Biochemist: The target is an RNA polymerase sigma factor 70 region 4 type 2 domain-containing protein from Candidatus Woesearchaeota.

Target sequence: MPARPRKEKALDLLRQLREAGVSKEELLRAIQDLDAEPQHLIPKDIFPSDLGVIEAVVKFLHEQRGMRFADIARLTKRSAKSVWLSYRNAKSKHEGPITSRESPCIPLAIFSDDRGALEALAIHLHDTGLRYADIARILGRDARVIWSSVQRGRRK

Starting minibinder: SEFERRARRFLRRLRPYGFEEDDAEDLFFEFVEESGLADDPGFVNNDDAFDRGKALFLRLFREIFFQ

Structure prediction before any mutation:
């Protein structure tokens, strides 16, 4: 099989393999490879209050977007084991799929910094114009925690 | 070893689907779940055992898929 140097060839190949039961994860990965945008986007309504931010991101990307743990790890600068463990924790804490009704808008790349995941997310959302109270409601967190996360993350 | 026998059986079952080298690590995690090792703290919380198991699995993957 050829490597995946070209999006159209990779996608066509994956389509052919799907008739033989090829995984949904490979299809979604090929669609992402066709995206000219170098960053991947996620919606802001995927963060149930029973999950940490990375746990929610990993569960959503793996289950709904079919991303490999190794690819999520690469895009977030985390180890594949850490990503896999986050997924196991997310499954044990949150039954059922994480669904979204919103368009993707948050670059996955915000999670590749030295900041904590909540800090990165809160800063990003605040920079898009949301008030701390709005972010708190969206993430199911106390607004004082959101405010302090933004202040702490911006000092890094 | 029992780990090696089960890993070979798992990988041979999947060989007809033509997984690529980029898939090997996710397949290792799937094997760890299916084998019950994911619930064994002696494996998951022991970095040395985990890393050795992963290295062996990846070697077997290359052997079975790319020989």

Structural biologist: Every structure and outcome here is a computed prediction, plausible but unverified by measurement.

Biochemist: Is D23E+E33D bad news for binding?

Structural biologist: Yes, predicted binding suffers. Both edits lie in the binder's second helix. Asp23 forms a salt bridge with target Arg68, while Glu33 packs against target Trp84 and Arg88, hydrogen-bonding to the first and pairing its charge with the second. The variant has no reliable pose. Both charges survive, so side-chain reach may matter. The starting design remains the incumbent.

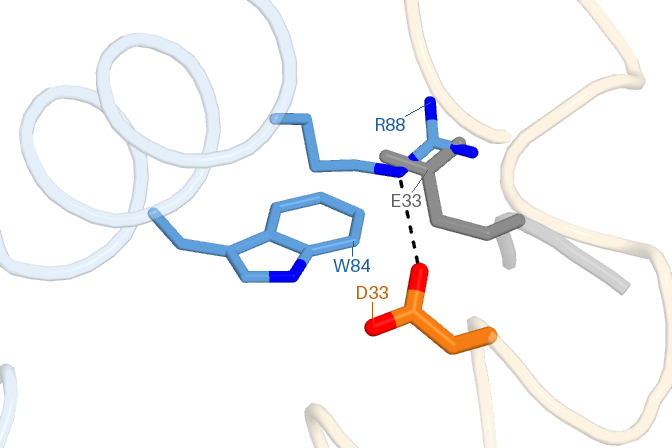
E33D beside target Trp84 and Arg88, with the old side chain gray, the new one orange and target residues blue. The close-ups each come from a single predicted structure, whose polar contacts are dashed; the description keeps to bonds found in a majority of the models.

Biochemist: Would F29I+D47E disrupt binding?

Structural biologist: Yes, the model predicts severe disruption. Binder Phe29, in helix 2, nestles against target Phe69, Ala80, Lys81 and Trp84, and Asp47, in helix 4, pairs with Lys81. The variant cannot be placed with confidence. Branched isoleucine probably replaces the flat ring poorly, though the longer acid may contribute.

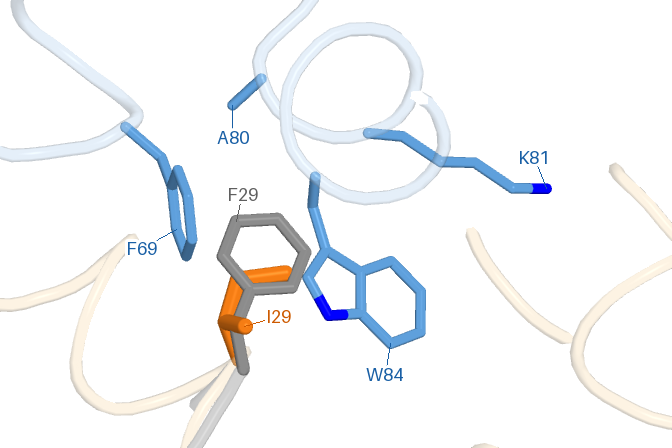
F29I among target Phe69, Ala80, Lys81 and Trp84.

Biochemist: Does the D26W+A38D variant show enhanced affinity over the incumbent?

Structural biologist: No, predicted affinity is greatly diminished. Binder Asp26, in helix 2, lies against target Arg68 and Phe69 and hydrogen-bonds to the Phe69 backbone. Ala38, in a binder loop, rests on target Trp84, its backbone bonding to Arg88. No dependable pose emerges. Tryptophan cannot accept hydrogen bonds as a carboxylate does, and a charge may suit the Trp84 ring badly.

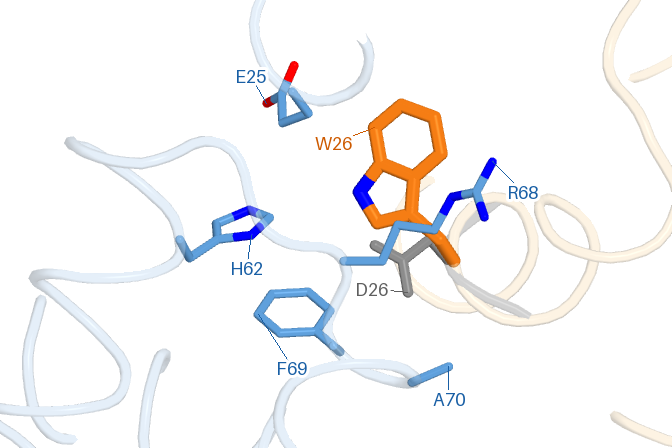
D26W, with the variant laid onto the earlier pose, near target Glu25, His62, Arg68, Phe69 and Ala70.

Biochemist: Assess whether L14A damages binding.

Structural biologist: It doesn't; predicted binding improves, and this variant becomes the incumbent. Neither leucine nor alanine at this position in the binder's first helix makes lasting contact with the target, so contacts don't explain the gain. The smaller side chain might let the binder's helices settle differently.

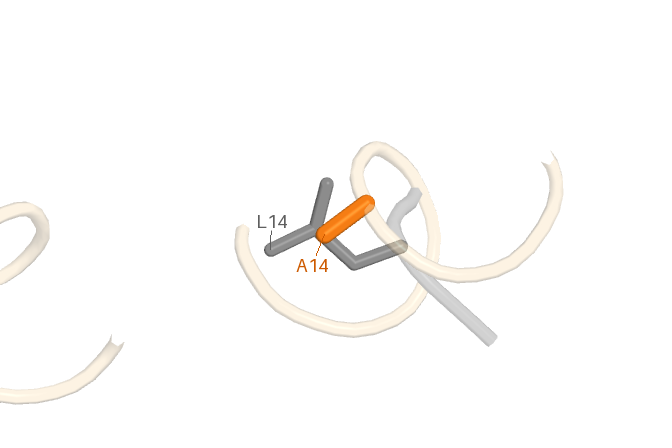
L14A, with no target residue close enough to draw.

Biochemist: Does D22G+V32L lose or gain affinity relative to the incumbent?

Structural biologist: It gains predicted affinity, and both helix 2 edits are carried forward. Binder Asp22 makes a backbone hydrogen bond to target Arg68, which glycine only grazes, but the binder's loop residue Glu20 picks up a salt bridge there. Leu32 packs against target Trp84 as valine does, while binder Glu33 stops packing on that ring. The new ion pair or leucine's longer reach could be responsible.

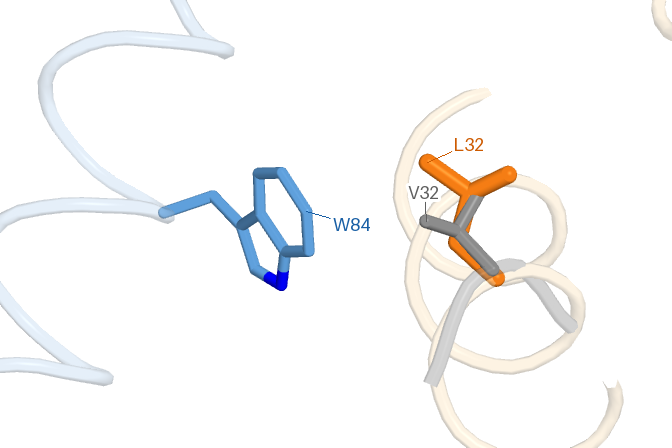
V32L beside target Trp84.

Biochemist: Should V44W+F50Y be avoided?

Structural biologist: Yes, modelled binding drops sharply. Binder Val44, in helix 3, hydrogen-bonds through its backbone to target Lys81, and Phe50, in helix 4, lies against Lys81 and Trp84. The variant finds no convincing pose. Tryptophan's bulk might displace that backbone, or tyrosine's hydroxyl might be unwelcome in a nonpolar contact.

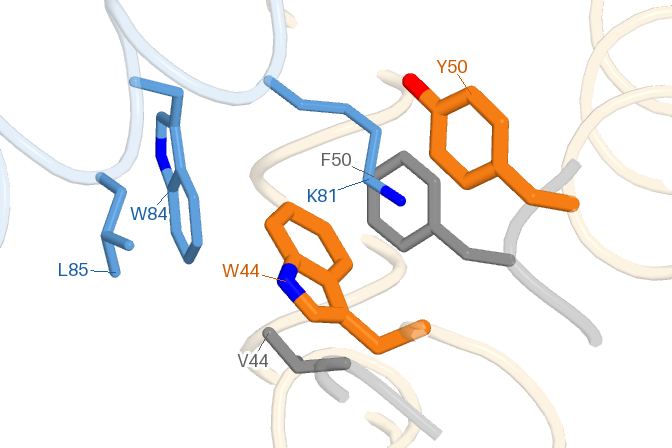
V44W+F50Y near target Lys81, Trp84 and Leu85.

Biochemist: Is E30Q+L56E bad news for binding?

Structural biologist: No, good news: predicted binding rises, and the pair joins the incumbent. Binder positions 30, in helix 2, and 56, in helix 4, have no persistent target contact before or after. One loses a charge and the other gains one, but the interface offers no explanation.

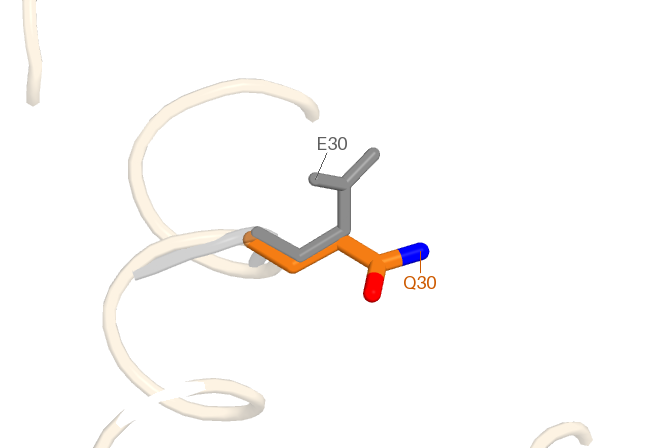
E30Q, with no target residue within drawing range.

Biochemist: Would G22A+A38H disrupt binding?

Structural biologist: Yes, it is predicted to disrupt binding badly. Binder Ala22 packs against target Arg68, which glycine merely brushes. His38 keeps alanine's Trp84 contact and backbone bond to Arg88, and adds packing on Arg88. However, binder Glu33 loses its packing and salt bridge with that arginine. Histidine may be crowding out a more valuable partner, though the edit at 22 could also cost something.

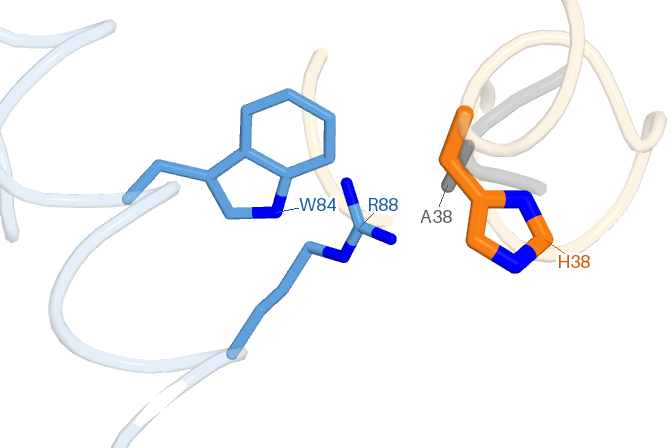
A38H beside target Trp84 and Arg88.

Biochemist: Does the R6Q variant show enhanced affinity over the incumbent?

Structural biologist: No, predicted affinity is comparable, and the incumbent keeps Arg6. Neither side chain at this helix 1 position engages the target steadily, which fits the charge being dispensable.

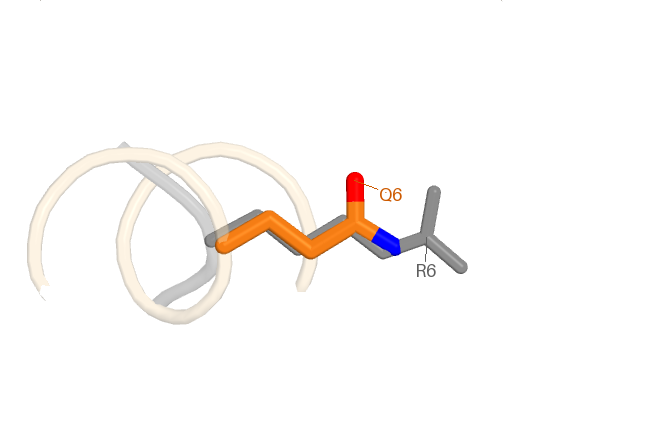
R6Q, with no target residue near enough to show.

Biochemist: Assess whether E33I+D39A damages binding.

Structural biologist: It does; computed binding suffers heavily. Binder Glu33 and the loop residue Asp39 both form salt bridges with target Arg88, and Glu33 also hydrogen-bonds to Trp84. Neither nonpolar replacement holds a contact, and binder Asp26 loses its packing against target Phe69 too. Stripping Arg88 of both acidic partners is the likely cause.

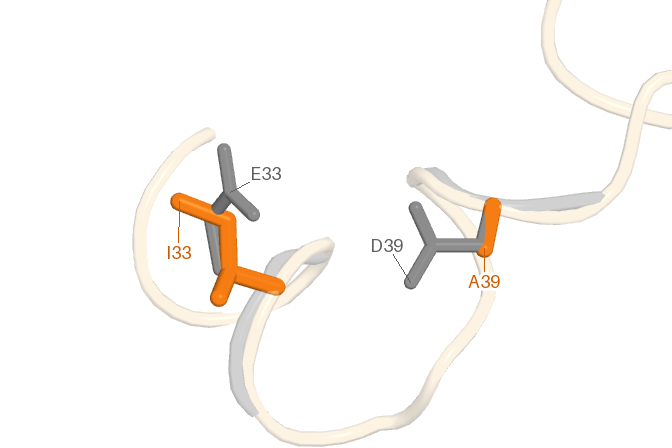
E33I+D39A, with the old binder laid onto the new pose and no target residue close enough to draw.

Biochemist: Does A38G+V44D lose or gain affinity?

Structural biologist: It loses a great deal of predicted affinity. In the incumbent, binder Ala38 rests on target Trp84 and Val44 on Leu85, while their backbones bond to Arg88 and Lys81 respectively. The variant's placement is uncertain. Glycine removes a methyl group and may loosen the loop, and aspartate would put a charge beside a leucine.

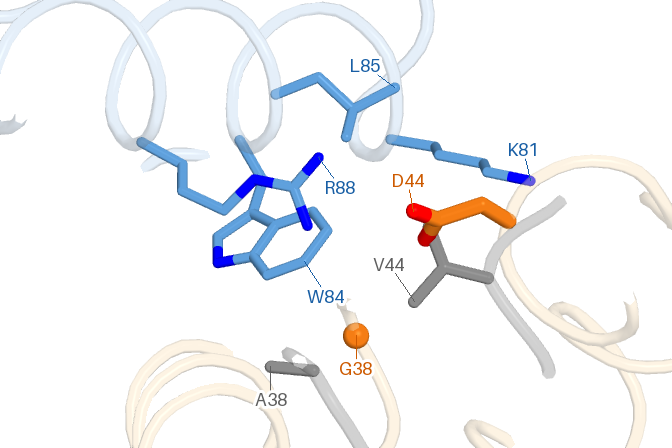
A38G+V44D near target Lys81, Trp84, Leu85 and Arg88.

Biochemist: Should D26R+F29L be avoided?

Structural biologist: Yes, expected binding falls steeply, and no trustworthy pose remains. Arginine would remove binder Asp26's hydrogen-bond acceptor at the target's Phe69 backbone and bring positive charge near Arg68. Leucine would leave the patch around target Phe69 and Trp84 without its aromatic partner. Either could do the harm.

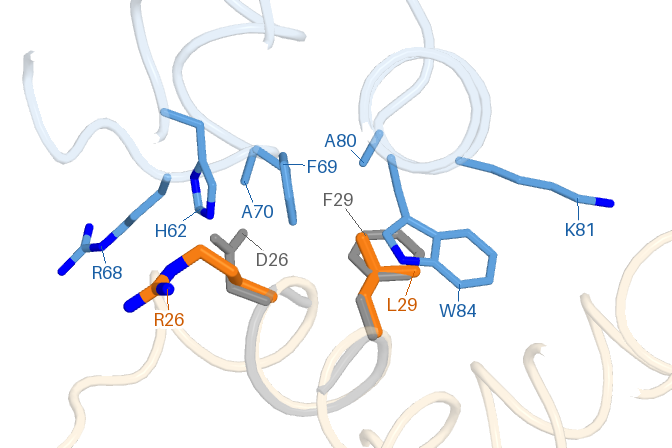
D26R+F29L, laid onto the earlier pose, near target His62, Arg68, Phe69, Ala70, Ala80, Lys81 and Trp84.

Biochemist: Is G22Y+F29L bad news for binding?

Structural biologist: Yes, predicted binding suffers greatly. Binder Leu29 still touches target Phe69 and Trp84 but gives up the ring's contacts with Ala80 and Lys81. Tyr22 leans on target Arg68, and binder Glu20 loses its salt bridge there. Binder Glu25 gains packing on Ala80, and Glu33 shifts its packing from Arg88 to Trp84. I infer that these additions cannot make up for an underfilled patch and a lost ion pair.

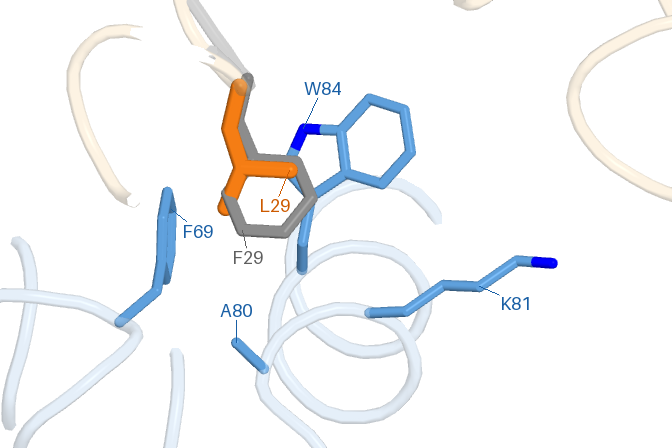
F29L among target Phe69, Ala80, Lys81 and Trp84.

Biochemist: Would E25S+D47Q disrupt binding?

Structural biologist: No, it enhances modelled binding and becomes the incumbent. At binder position 25, in helix 2, serine skims target Ala70 and Ala80 just as glutamate does. Gln47 replaces aspartate's salt bridge to target Lys81 with a hydrogen bond, so that ion pair is evidently not essential. Removing a charge from beside two alanines may help, but the edits can't be separated.

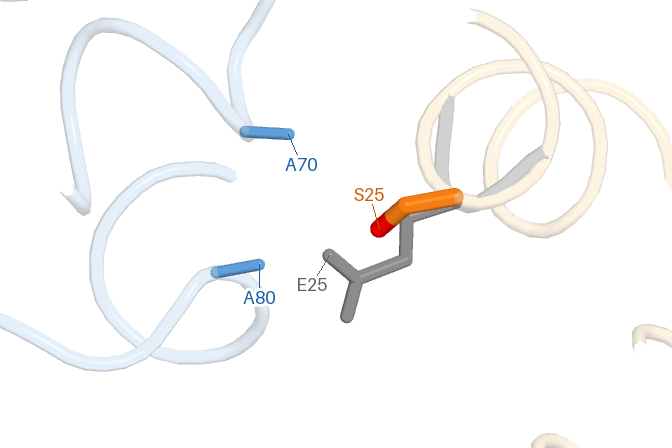
E25S near target Ala70 and Ala80.

Biochemist: Does the E33Y+A38Y variant show enhanced affinity over the incumbent?

Structural biologist: No, predicted affinity is far lower, with no credible pose. Binder Glu33 and Ala38 both engage target Trp84 and Arg88. Tyrosine cannot supply glutamate's salt bridge, and two large rings probably overcrowd the site.

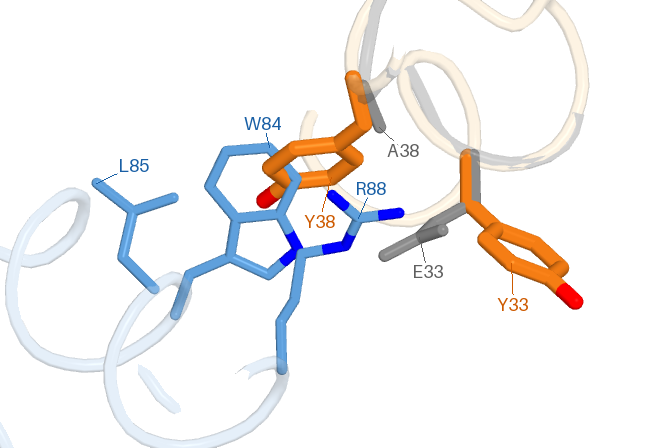
E33Y+A38Y, laid onto the earlier pose, near target Trp84, Leu85 and Arg88.

Biochemist: Assess whether E20D+G53L damages binding.

Structural biologist: It does; predicted binding weakens. Binder Asp20 retains glutamate's salt bridge with target Arg68, and position 53, in helix 4, stays off the target with either residue. The contacts leave the loss unexplained, although leucine might strain the binder's own packing.

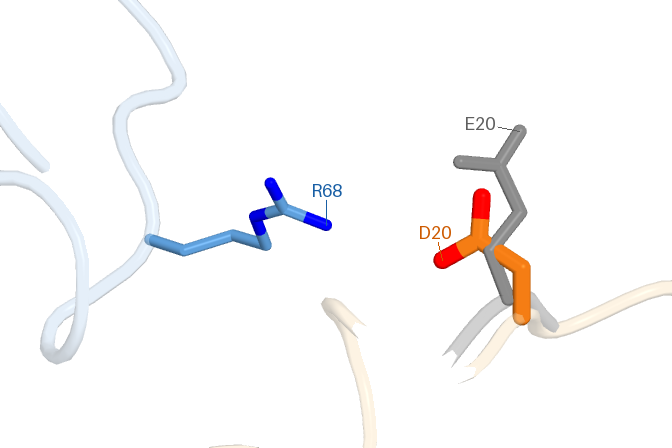
E20D beside target Arg68.

Biochemist: Does F19Y+S25E lose or gain affinity?

Structural biologist: It loses affinity in the prediction. Binder loop position 19 has no stable target contact with either ring. The restored Glu25 packs against target Ala70, which serine hardly reaches. That fits a charge being unwelcome there, but the new hydroxyl at 19 could equally be responsible.

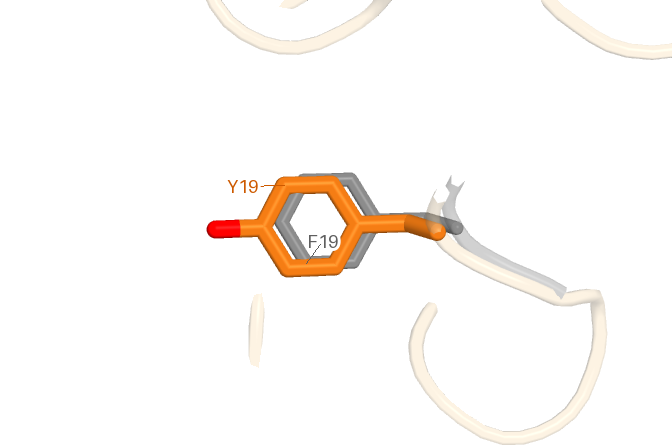
F19Y, with no target residue close enough to appear.

Biochemist: Should E20M+D26L be avoided?

Structural biologist: Yes, computed binding drops a long way, and the pose becomes unreliable. Binder Glu20 pairs with target Arg68, and in the incumbent Asp26 hydrogen-bonds to the backbones of both Phe69 and Ala70. Methionine and leucine can make none of these polar links, which probably explains the loss.

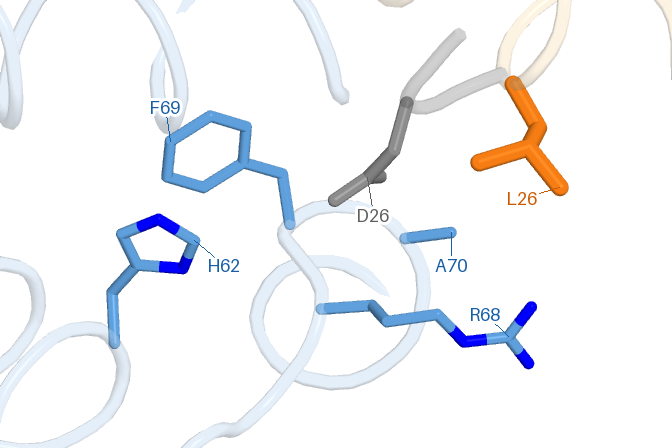
D26L near target His62, Arg68, Phe69 and Ala70.

Biochemist: Is F29Y+F50Q bad news for binding?

Structural biologist: Yes, predicted binding suffers severely. Both binder phenylalanines press against target Lys81 and Trp84, with Phe29 also reaching Phe69 and Ala80. The model cannot settle on a pose for the variant. A hydroxyl and an amide may be costly to bury here, though neither edit appears alone.

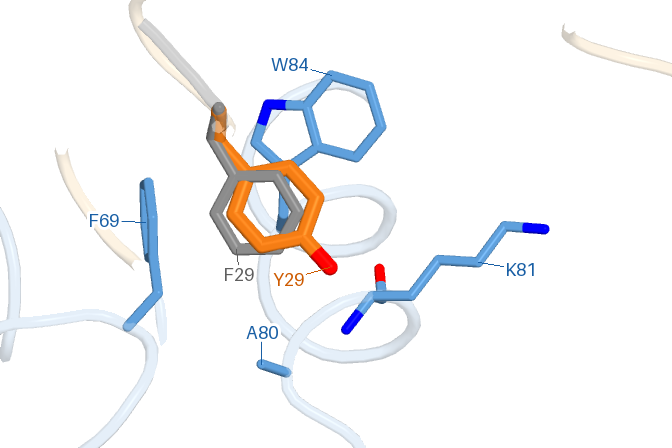
F29Y, laid onto the earlier pose, among target Phe69, Ala80, Lys81 and Trp84.

Biochemist: Which design comes out best overall?

Structural biologist: The one carrying L14A+D22G+E25S+E30Q+V32L+D47Q+L56E. It has a confidently modelled interface and is predicted to bind far better than the start.

Final sequence: SEFERRARRFLRRARPYGFEEGDASDLFFQFLEESGLADDPGFVNNQDAFDRGKAEFLRLFREIFFQ

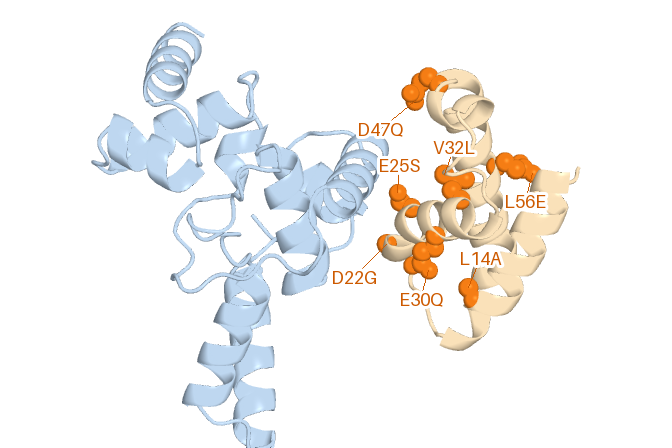
The final complex, with the target pale blue, the binder pale orange and side chains that differ from the start as orange spheres.

Biochemist: What does this target want from a binder?

Structural biologist: The predictions favor a nonpolar center flanked by acids. Binder Phe29 covers target Phe69, Ala80, Lys81 and Trp84, supported by Phe50, with Leu32 and the small Ala38 also against Trp84. On one flank, binder Glu20 and Asp23 pair with target Arg68, while Asp26 holds the backbone of Phe69 and Ala70. On the other, binder Glu33 and Asp39 pair with target Arg88. Target Lys81 is served by the binder's Val44 backbone and a neutral Gln47. The best design also keeps positions 22 and 25 small and uncharged.

The predictions disfavor replacing either phenylalanine, removing the flanking acids, or exchanging Ala38 or Val44 for bulky or charged residues. Extra packing is no sure gain, especially when a salt bridge disappears with it. Most of this evidence comes from paired edits, so individual preferences remain inferences, and positions away from the interface, such as 14, can matter too.